# Designing a minibinder for shikimate kinase

Target, shikimate kinase from Chloroherpeton thalassium: MKKPSLIFLTGFSTSGKSTIGPLLANSLGFEFIDIDKEIVDREQKSINEIFAEKGEPYFRELEYNVLSSISQSEDLVVALGGGTLENDKCFEFIRKAGTLVYLKSDVATLARRLSHKEDRPLMKGENGEKLSIEDISDRVEKLLAKREPRYSAAEILALTDKTPLGVTIENLTRQIERHIRANCKTN

Starting binder, 66 residues: DEELEREALEEYREARLFFAEKIKEAWREYVSGGRTEEGLREFRRYVKLYPDIFDREVKAALKRLQ

Modelled complex:
């Protein structure tokens, strides 16, 4: 049974999930988890270490395991990784489990913010070298285009690069509360 | 990085000021609206939003209401 108060935040890396998520949860009176932080806590390894040592298929299974562990949760805000919806098992789970919210920013904003995060695999060349802002923008644009169809499956959209944070939180809170009321039916 | 961190802190500061004002508005609406349970619930919701939005002015207002 779908849980309208199980809220999944999706969007590209640096779209604001880590900043917005905890504030939104607090505004709603819900709990908050970040799927990537849950994985790091369970594995006792950074995301980069997991990718390097075990590979992407292993990481995608960890994502699904975390989502499965909260399948019956209510009143919870879950920040997803930028690529979580590319995992078919996660996407199918999320669509049936709760409410999906897309936090959208334009490519320039995403790339600028990402250029300050030197430890991300997306930011490194094949030999580990730091990429130029132009190369970062090209990668962001291509990867966002690949991911956008599933991000756009969200029931709620927020433009996180056009609106002050406080207004964003207030608007999202009201939209989510309305959505929950409209869709809170039977168990 | 210092630039990204400063940008994030400024966004937090702006949001704190925004919600501090919303707290004041919510209280005025609660009083003028007849002190309903719904009004009080809305006021308390804003008060809980940020631990640090209890600046001196908000704290003073809450004290006068007690």
């Amino acid at each position: 049974m779908k849980k309208p108060s199980l809220i999944f935040l999706t969007g590209f890396s640096t779209s604001g999930k880590s900043t917005i998520g905890p504030l939104l949860a607090n505004s709603l009176g819900f709990e908050f988890i970040d799927i990537d932080k849950e994985i790091v806590d369970r594995e006792q390894k950074s995301i980069n270490e997991i990718f390097a040592e075990k590979g992407e298929p292993y990481f995608r299974e960890l994502e699904y395991n975390v989502l499965s562990s909260i399948s019956q949760s209510e009143d919870l805000v879950v920040a997803l990784g930028g690529g979580t919806l590319e995992n078919d098992k996660c996407f199918e789970f999320i669509r049936k489990a709760g409410t999906l919210v897309y936090l959208k920013s334009d490519v320039a904003t995403l790339a600028r913010r990402l250029s300050h995060k030197e430890d991300r695999p997306l930011m490194k060349g094949e030999n580990g070298e730091k990429l130029s802002i132009e190369d970062i923008s090209d990668r962001v644009e291509k990867l966002l285009a690949k991911r956008e169809p599933r991000y756009s499956a969200a029931e709620i959209l927020a433009l996180t690069d056009k609106t002050p944070l406080g207004v964003t939180i207030e608007n999202l809170t009201r939209q989510i509360e309305r959505h929950i009321r409209a869709n809170c039916k039977t168990n | 990085d210092e630039e990204l961190e400063r940008e994030a802190l400024e966004e937090y500061r702006e949001a704190r000021l925004f919600f501090a004002e919303k707290i004041k508005e919510a209280w005025r609406e609660y009083v003028s609206g007849g002190r309903t349970e719904e009004g009080l619930r809305e006021f308390r919701r804003y008060v809980k939003l940020y631990p640090d939005i209890f600046d001196r002015e908000v704290k003073a207002a809450l004290k006068r209401l007690q």

The target site spans helical residues T19, P22, L23, N26, S27, R112, R113, H116, L165–V167, I169, E170, T173 and R174, plus loop residues G29, K117 and P164. Every structure and binding outcome here comes from computation, not experiment. Mutations are in the binder, and each mutant is built on and compared with the running best. Initially that is the starting binder, which cannot be placed reliably on the target.

## The two binder helices

What do E11Y and A15I do in helix 1?

Result: The mutant is predicted to bind more weakly. Both side chains grow, but neither design has a dependable pose to explain the loss.

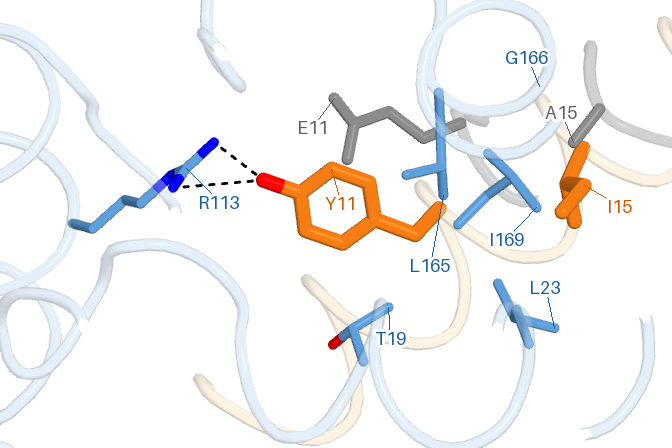
A15I and E11Y near target L165 and G166, with old side chains gray, new ones orange and target residues blue. These views use one predicted model apiece and draw its polar contacts as dashes; only those that persist from model to model count as bonds in the text.

What about Y12F with K48R?

Result: This pair is predicted to bind more tightly and becomes the running best. A defined pose emerges: F12 rests against target T19 and L165, while R48, on helix 2, hydrogen-bonds to target N26, including its backbone. Either mutation could be responsible.

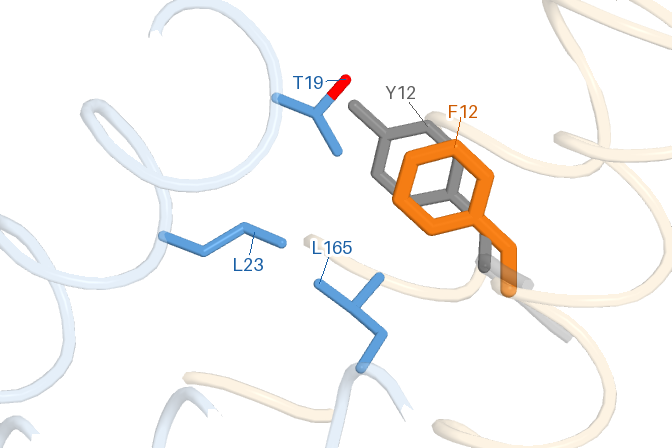
Y12F beside target T19, L23 and L165.

How does L4K with F18T fare?

Result: Predicted binding is much worse, and the pose becomes uncertain. L4 lay against target R113, H116 and K117, and F18 against target G166, V167 and E170. Lysine may be repelled by the basic patch, and threonine offers less surface than a ring.

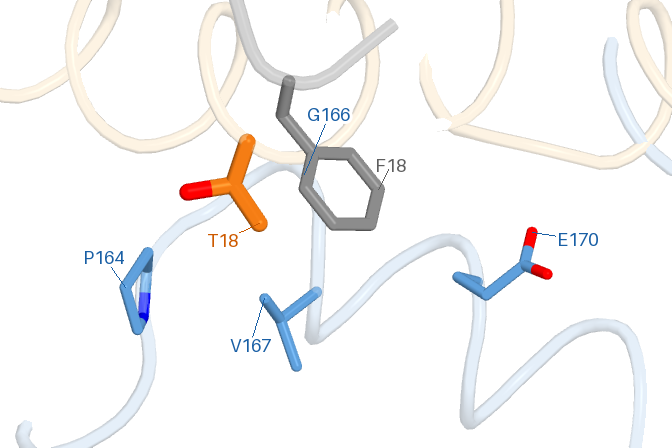
F18T, overlaid on the earlier pose, near target G166, V167 and E170.

What follows from E3R, K22A and D52P?

Result: The mutant is predicted to bind far more weakly, with no reliable placement. E3 leaned on target H116, K22 formed a salt bridge with target E170, and D52 grazed target L23 and N26. Charge reversal, the lost bridge or proline distorting helix 2 could each contribute.

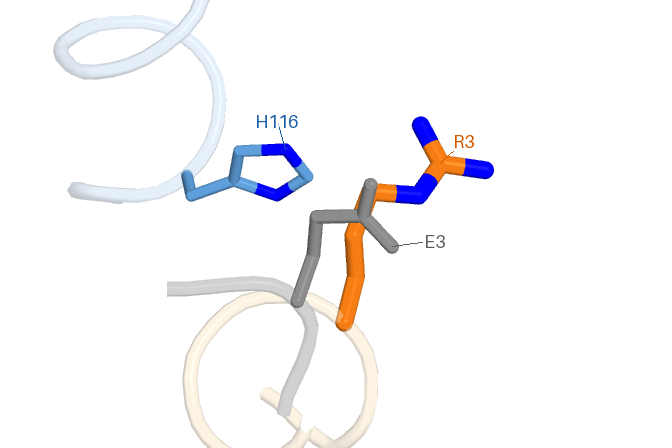
E3R, overlaid on the earlier pose, near target H116.

And E3T with E7W?

Result: Much weaker binding is predicted, without a settled pose. E3 touched target H116, and E7 formed a salt bridge with target R112. Removing acids beside this basic patch plausibly costs attraction.

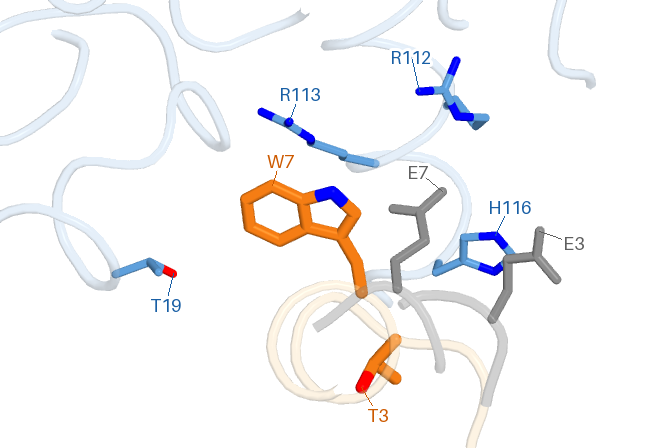
E7W and E3T near target R112, R113 and H116.

How do L4K, R48N and L49I compare?

Result: They are predicted to bind worse, leaving the pose unresolved. Besides replacing L4, they shorten the side chain that hydrogen-bonded to target N26 and reshape L49, which nestled against target L23, N26 and S27. Their effects cannot be separated.

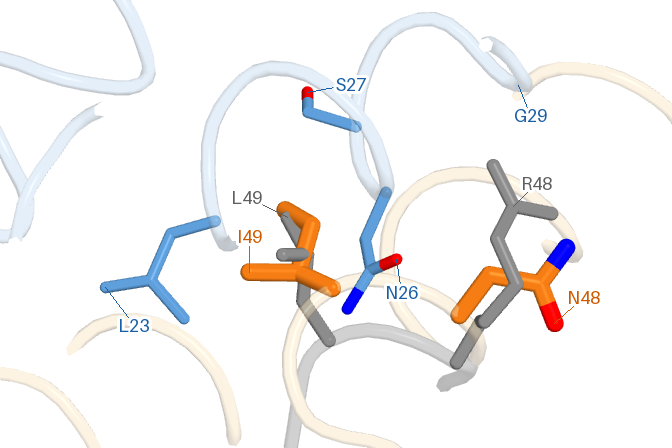
L49I and R48N near target L23, N26 and S27.

## Helix 1 and its neighbors

What happens with L4T, F12Y and F18Y?

Result: The mutant is predicted to bind more weakly and lacks a dependable pose. Threonine offers target R113, H116 and K117 less nonpolar surface, while the rings that faced target L165 and V167 each acquire a hydroxyl. No single cause can be assigned.

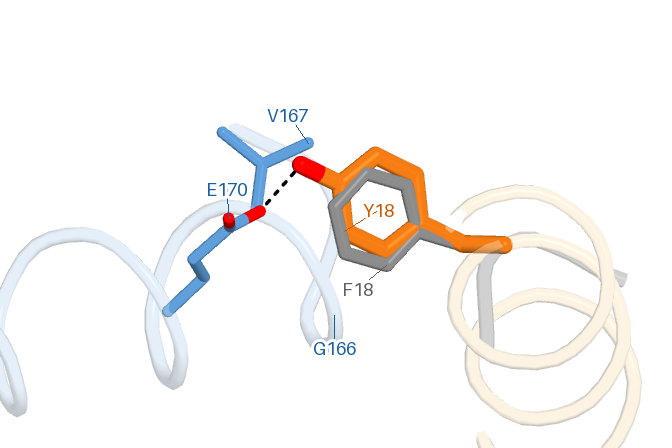
F18Y beside target G166, V167 and E170.

What does F18N with I53F do?

Result: Predicted binding is far weaker, and placement is unreliable. Small, polar asparagine probably cannot replace the ring over target G166 and V167. I53 only brushed target L23, but a bulkier residue there may also matter.

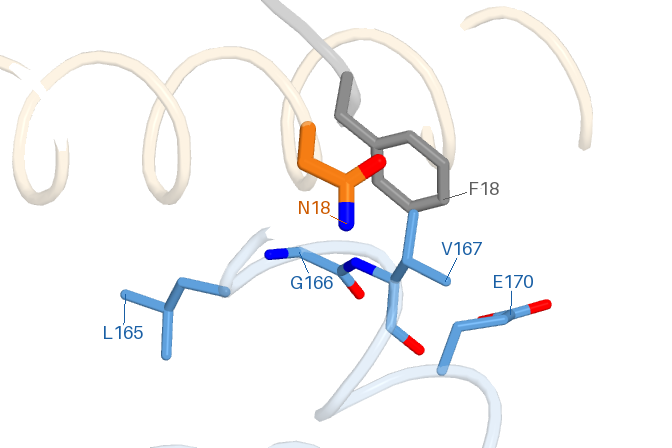
F18N, overlaid on the earlier pose, near target G166, V167 and E170.

What about E11Q, F18L and R45H?

Result: This mutant is predicted to bind much worse, with no clear pose. E11 only skimmed target R113 and L165, but F18's ring is gone. So is R45, which hydrogen-bonded to the backbone of target S27 and paired with target E177, despite sitting near the like-charged target R174. Histidine may lack the reach.

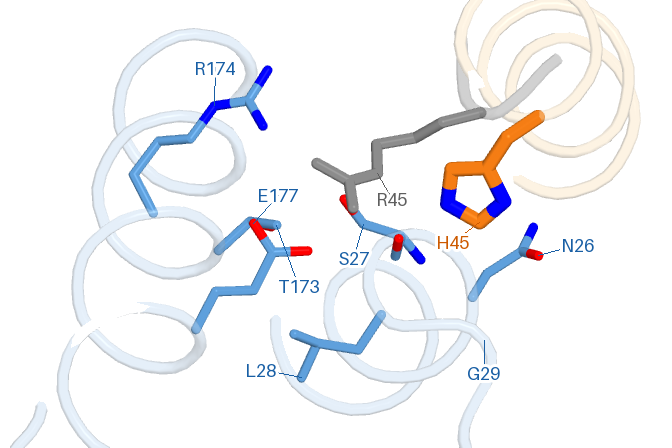
R45H, overlaid on the earlier pose, near target S27, R174 and E177.

How do D1S, E11Q and F12Y fare?

Result: The trio is predicted to bind better and becomes the running best. At the chain's start, S1 settles against target H116, and Q11 against target L165; their acidic predecessors only grazed them. Y12 keeps target T19 and L165 and adds L23. Binder E7 gains a salt bridge to target R113, while binder E14 meets target P164 and hydrogen-bonds to the L165 backbone. Neutral glutamine may suit the nearby leucine, though the credit is shared.

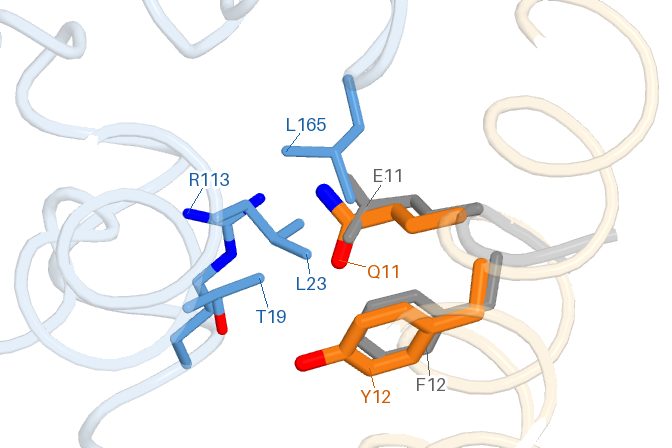
F12Y and E11Q near target T19, L23, R113 and L165.

What do E3Q and D52H change?

Result: Weaker binding is predicted. Q3 still rests on target H116, while H52 loses aspartate's light touch on target N26. Removing negative charge may matter, but the contacts explain little.

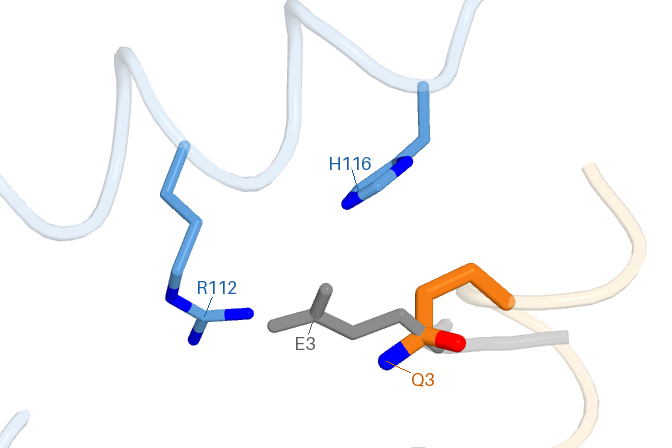
E3Q near target R112 and H116.

What does L4E do alone?

Result: It is predicted to bind far more weakly. Leucine fitted against target R113, H116 and K117, whereas glutamate only skims them. Binder E14 also loses its hold on target P164 and the L165 and G166 backbone. Despite its positive charge, this patch apparently favors nonpolar contact here, perhaps with the carbon stretches of its side chains.

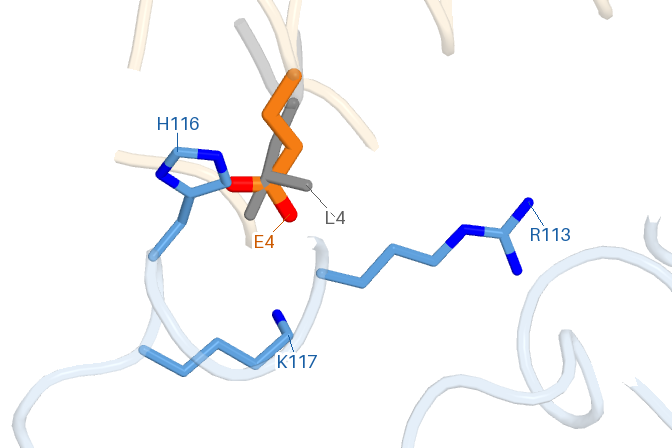
L4E beside target R113, H116 and K117.

How does F19K with D52L compare?

Result: The mutant is predicted to bind much worse, and its placement becomes doubtful. F19 covered target G166 and I169, a surface probably ill suited to lysine's charge. D52, which brushed target N26, also gives way to a side chain unable to hydrogen-bond.

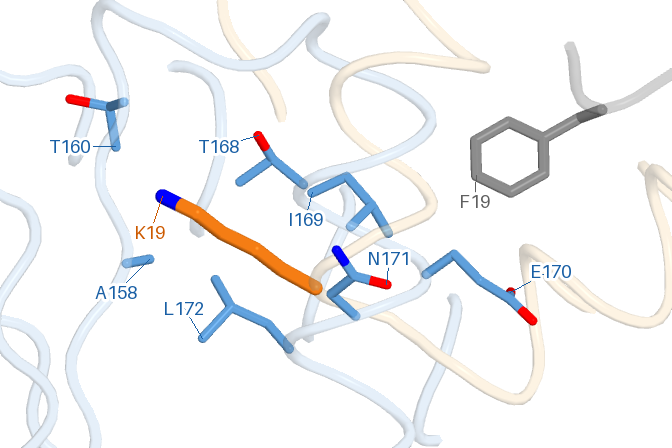
F19K, overlaid on the earlier pose, near target I169 and E170.

## Helix 2 and the aromatic face of helix 1

What does E38A do in helix 2?

Result: It is predicted to bind much more tightly and becomes the running best. Neither side chain touches the target steadily. Elsewhere, binder R48 gains a hydrogen bond to target N26 and binder R56 meets target L23, while binder L49 leaves target S27. The effect seems indirect, perhaps through helix stability or charge.

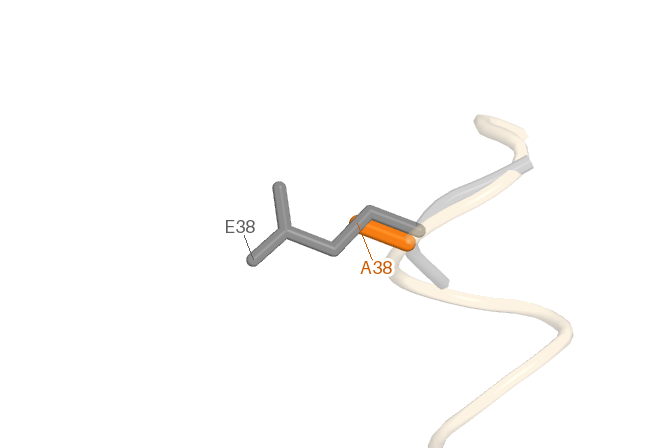
E38A, with no target residue close enough to draw.

What about Y12F with I53V?

Result: Far weaker binding is predicted. F12 keeps tyrosine's contacts with target T19 and L165 and adds L23, but V53 loses isoleucine's contact with target L23 and only brushes N26. Binder R45 loses its hydrogen bond to target S27 and switches its salt bridge from target E170 to E177. Shortening residue 53 may unsettle helix 2, though the lost hydroxyl could contribute.

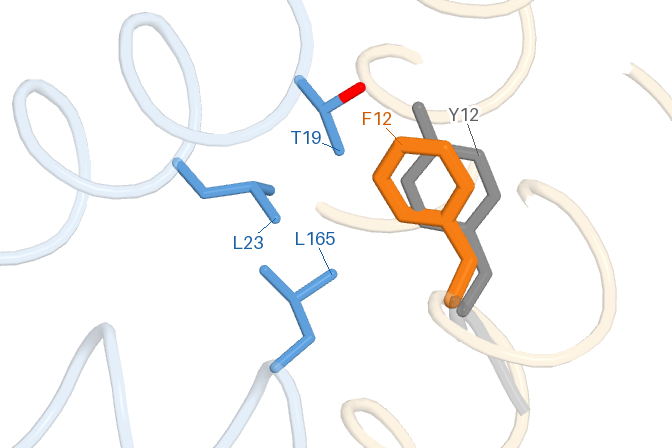
Y12F beside target T19, L23 and L165.

What does F18Y do alone?

Result: The mutant is predicted to bind much worse. The ring stays on target G166 and V167 and trades its close fit against target E170 for a hydrogen bond. Binder R45 leaves target S27 and pairs with E177, among other shifts. The new bond may not repay the cost of stripping water from the hydroxyl or rearranging the interface.

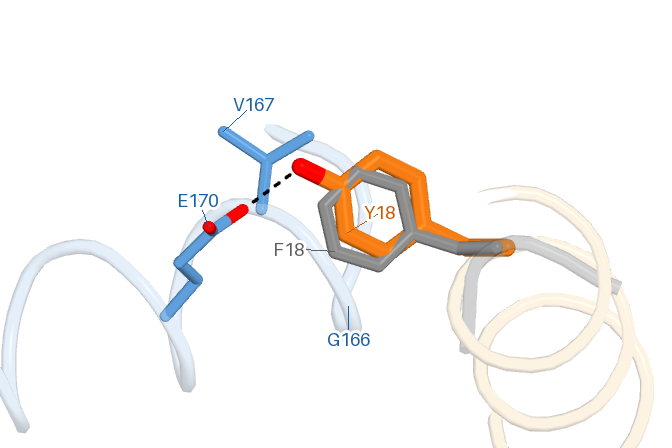
F18Y beside target G166, V167 and E170.

How do P51L and A60L fare?

Result: They are predicted to bind more tightly and give the new running best. Neither position contacts the target steadily, before or after. Binder L49 regains target S27, binder R56 leaves target L23, and binder E42 no longer sits near the like-charged target E177. Replacing proline may regularize helix 2, but neither mutation is isolated.

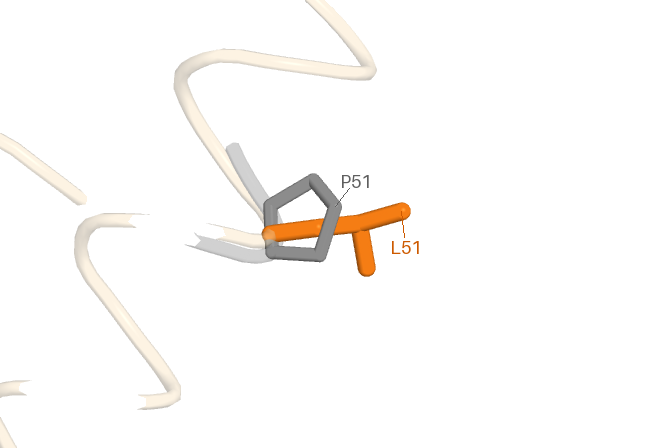
P51L, with no target residue close enough to draw.

What follows from L4D, F19Q and D52S?

Result: This combination is predicted to bind worse. D4 hydrogen-bonds to target H116 but loses R113 and K117. Q19 only grazes target G166 and loses I169. S52 gives up aspartate's close fit against target L23 and N26 and its hydrogen bond to N26. Gains elsewhere, including a salt bridge from binder K22 to target E170, apparently do not compensate.

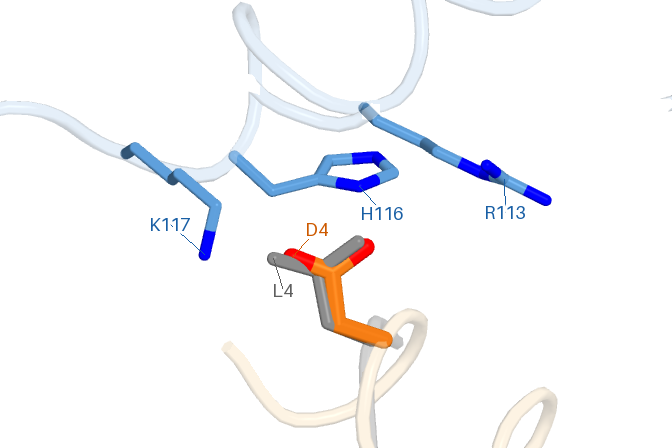
L4D beside target R113, H116 and K117.

## What the target favors

The overall best carries D1S, E11Q, E38A, K48R, P51L and A60L. It has a well-defined modelled interface and is predicted to bind far better than the start.

Its sequence: SEELEREALEQYREARLFFAEKIKEAWREYVSGGRTEAGLREFRRYVRLYLDIFDREVKLALKRLQ

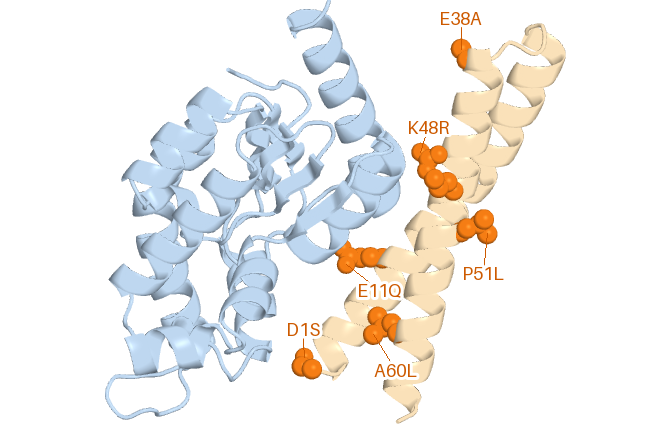
The whole complex, with the target pale blue, the binder pale orange and side chains changed from the start as orange spheres.

On binder helix 1, the predictions favor leucine at 4 against target R113, H116 and K117, with acidic E3 and E7 nearby and E7 bridging to target R112 and R113. Binder Q11, Y12 and A15 cover target L165, while F18 and F19 supply nonpolar rings over target G166, V167 and I169.

On helix 2, they favor a mixed face: binder R48 and D52 hydrogen-bond to target N26, R45 and L49 meet target S27, and I53 meets target L23. Binder Y46 hydrogen-bonds to target E170 and R174, and E42 pairs with R174, though neither binder position is varied. Away from the interface, alanine at 38 is favored, as are leucines at 51 and 60 together.

The clearest things to avoid are glutamate at 4 and tyrosine at 18, each predicted to weaken binding greatly on its own. Combined mutations also argue, less firmly, against polar residues at 19 and against replacing D52 or I53.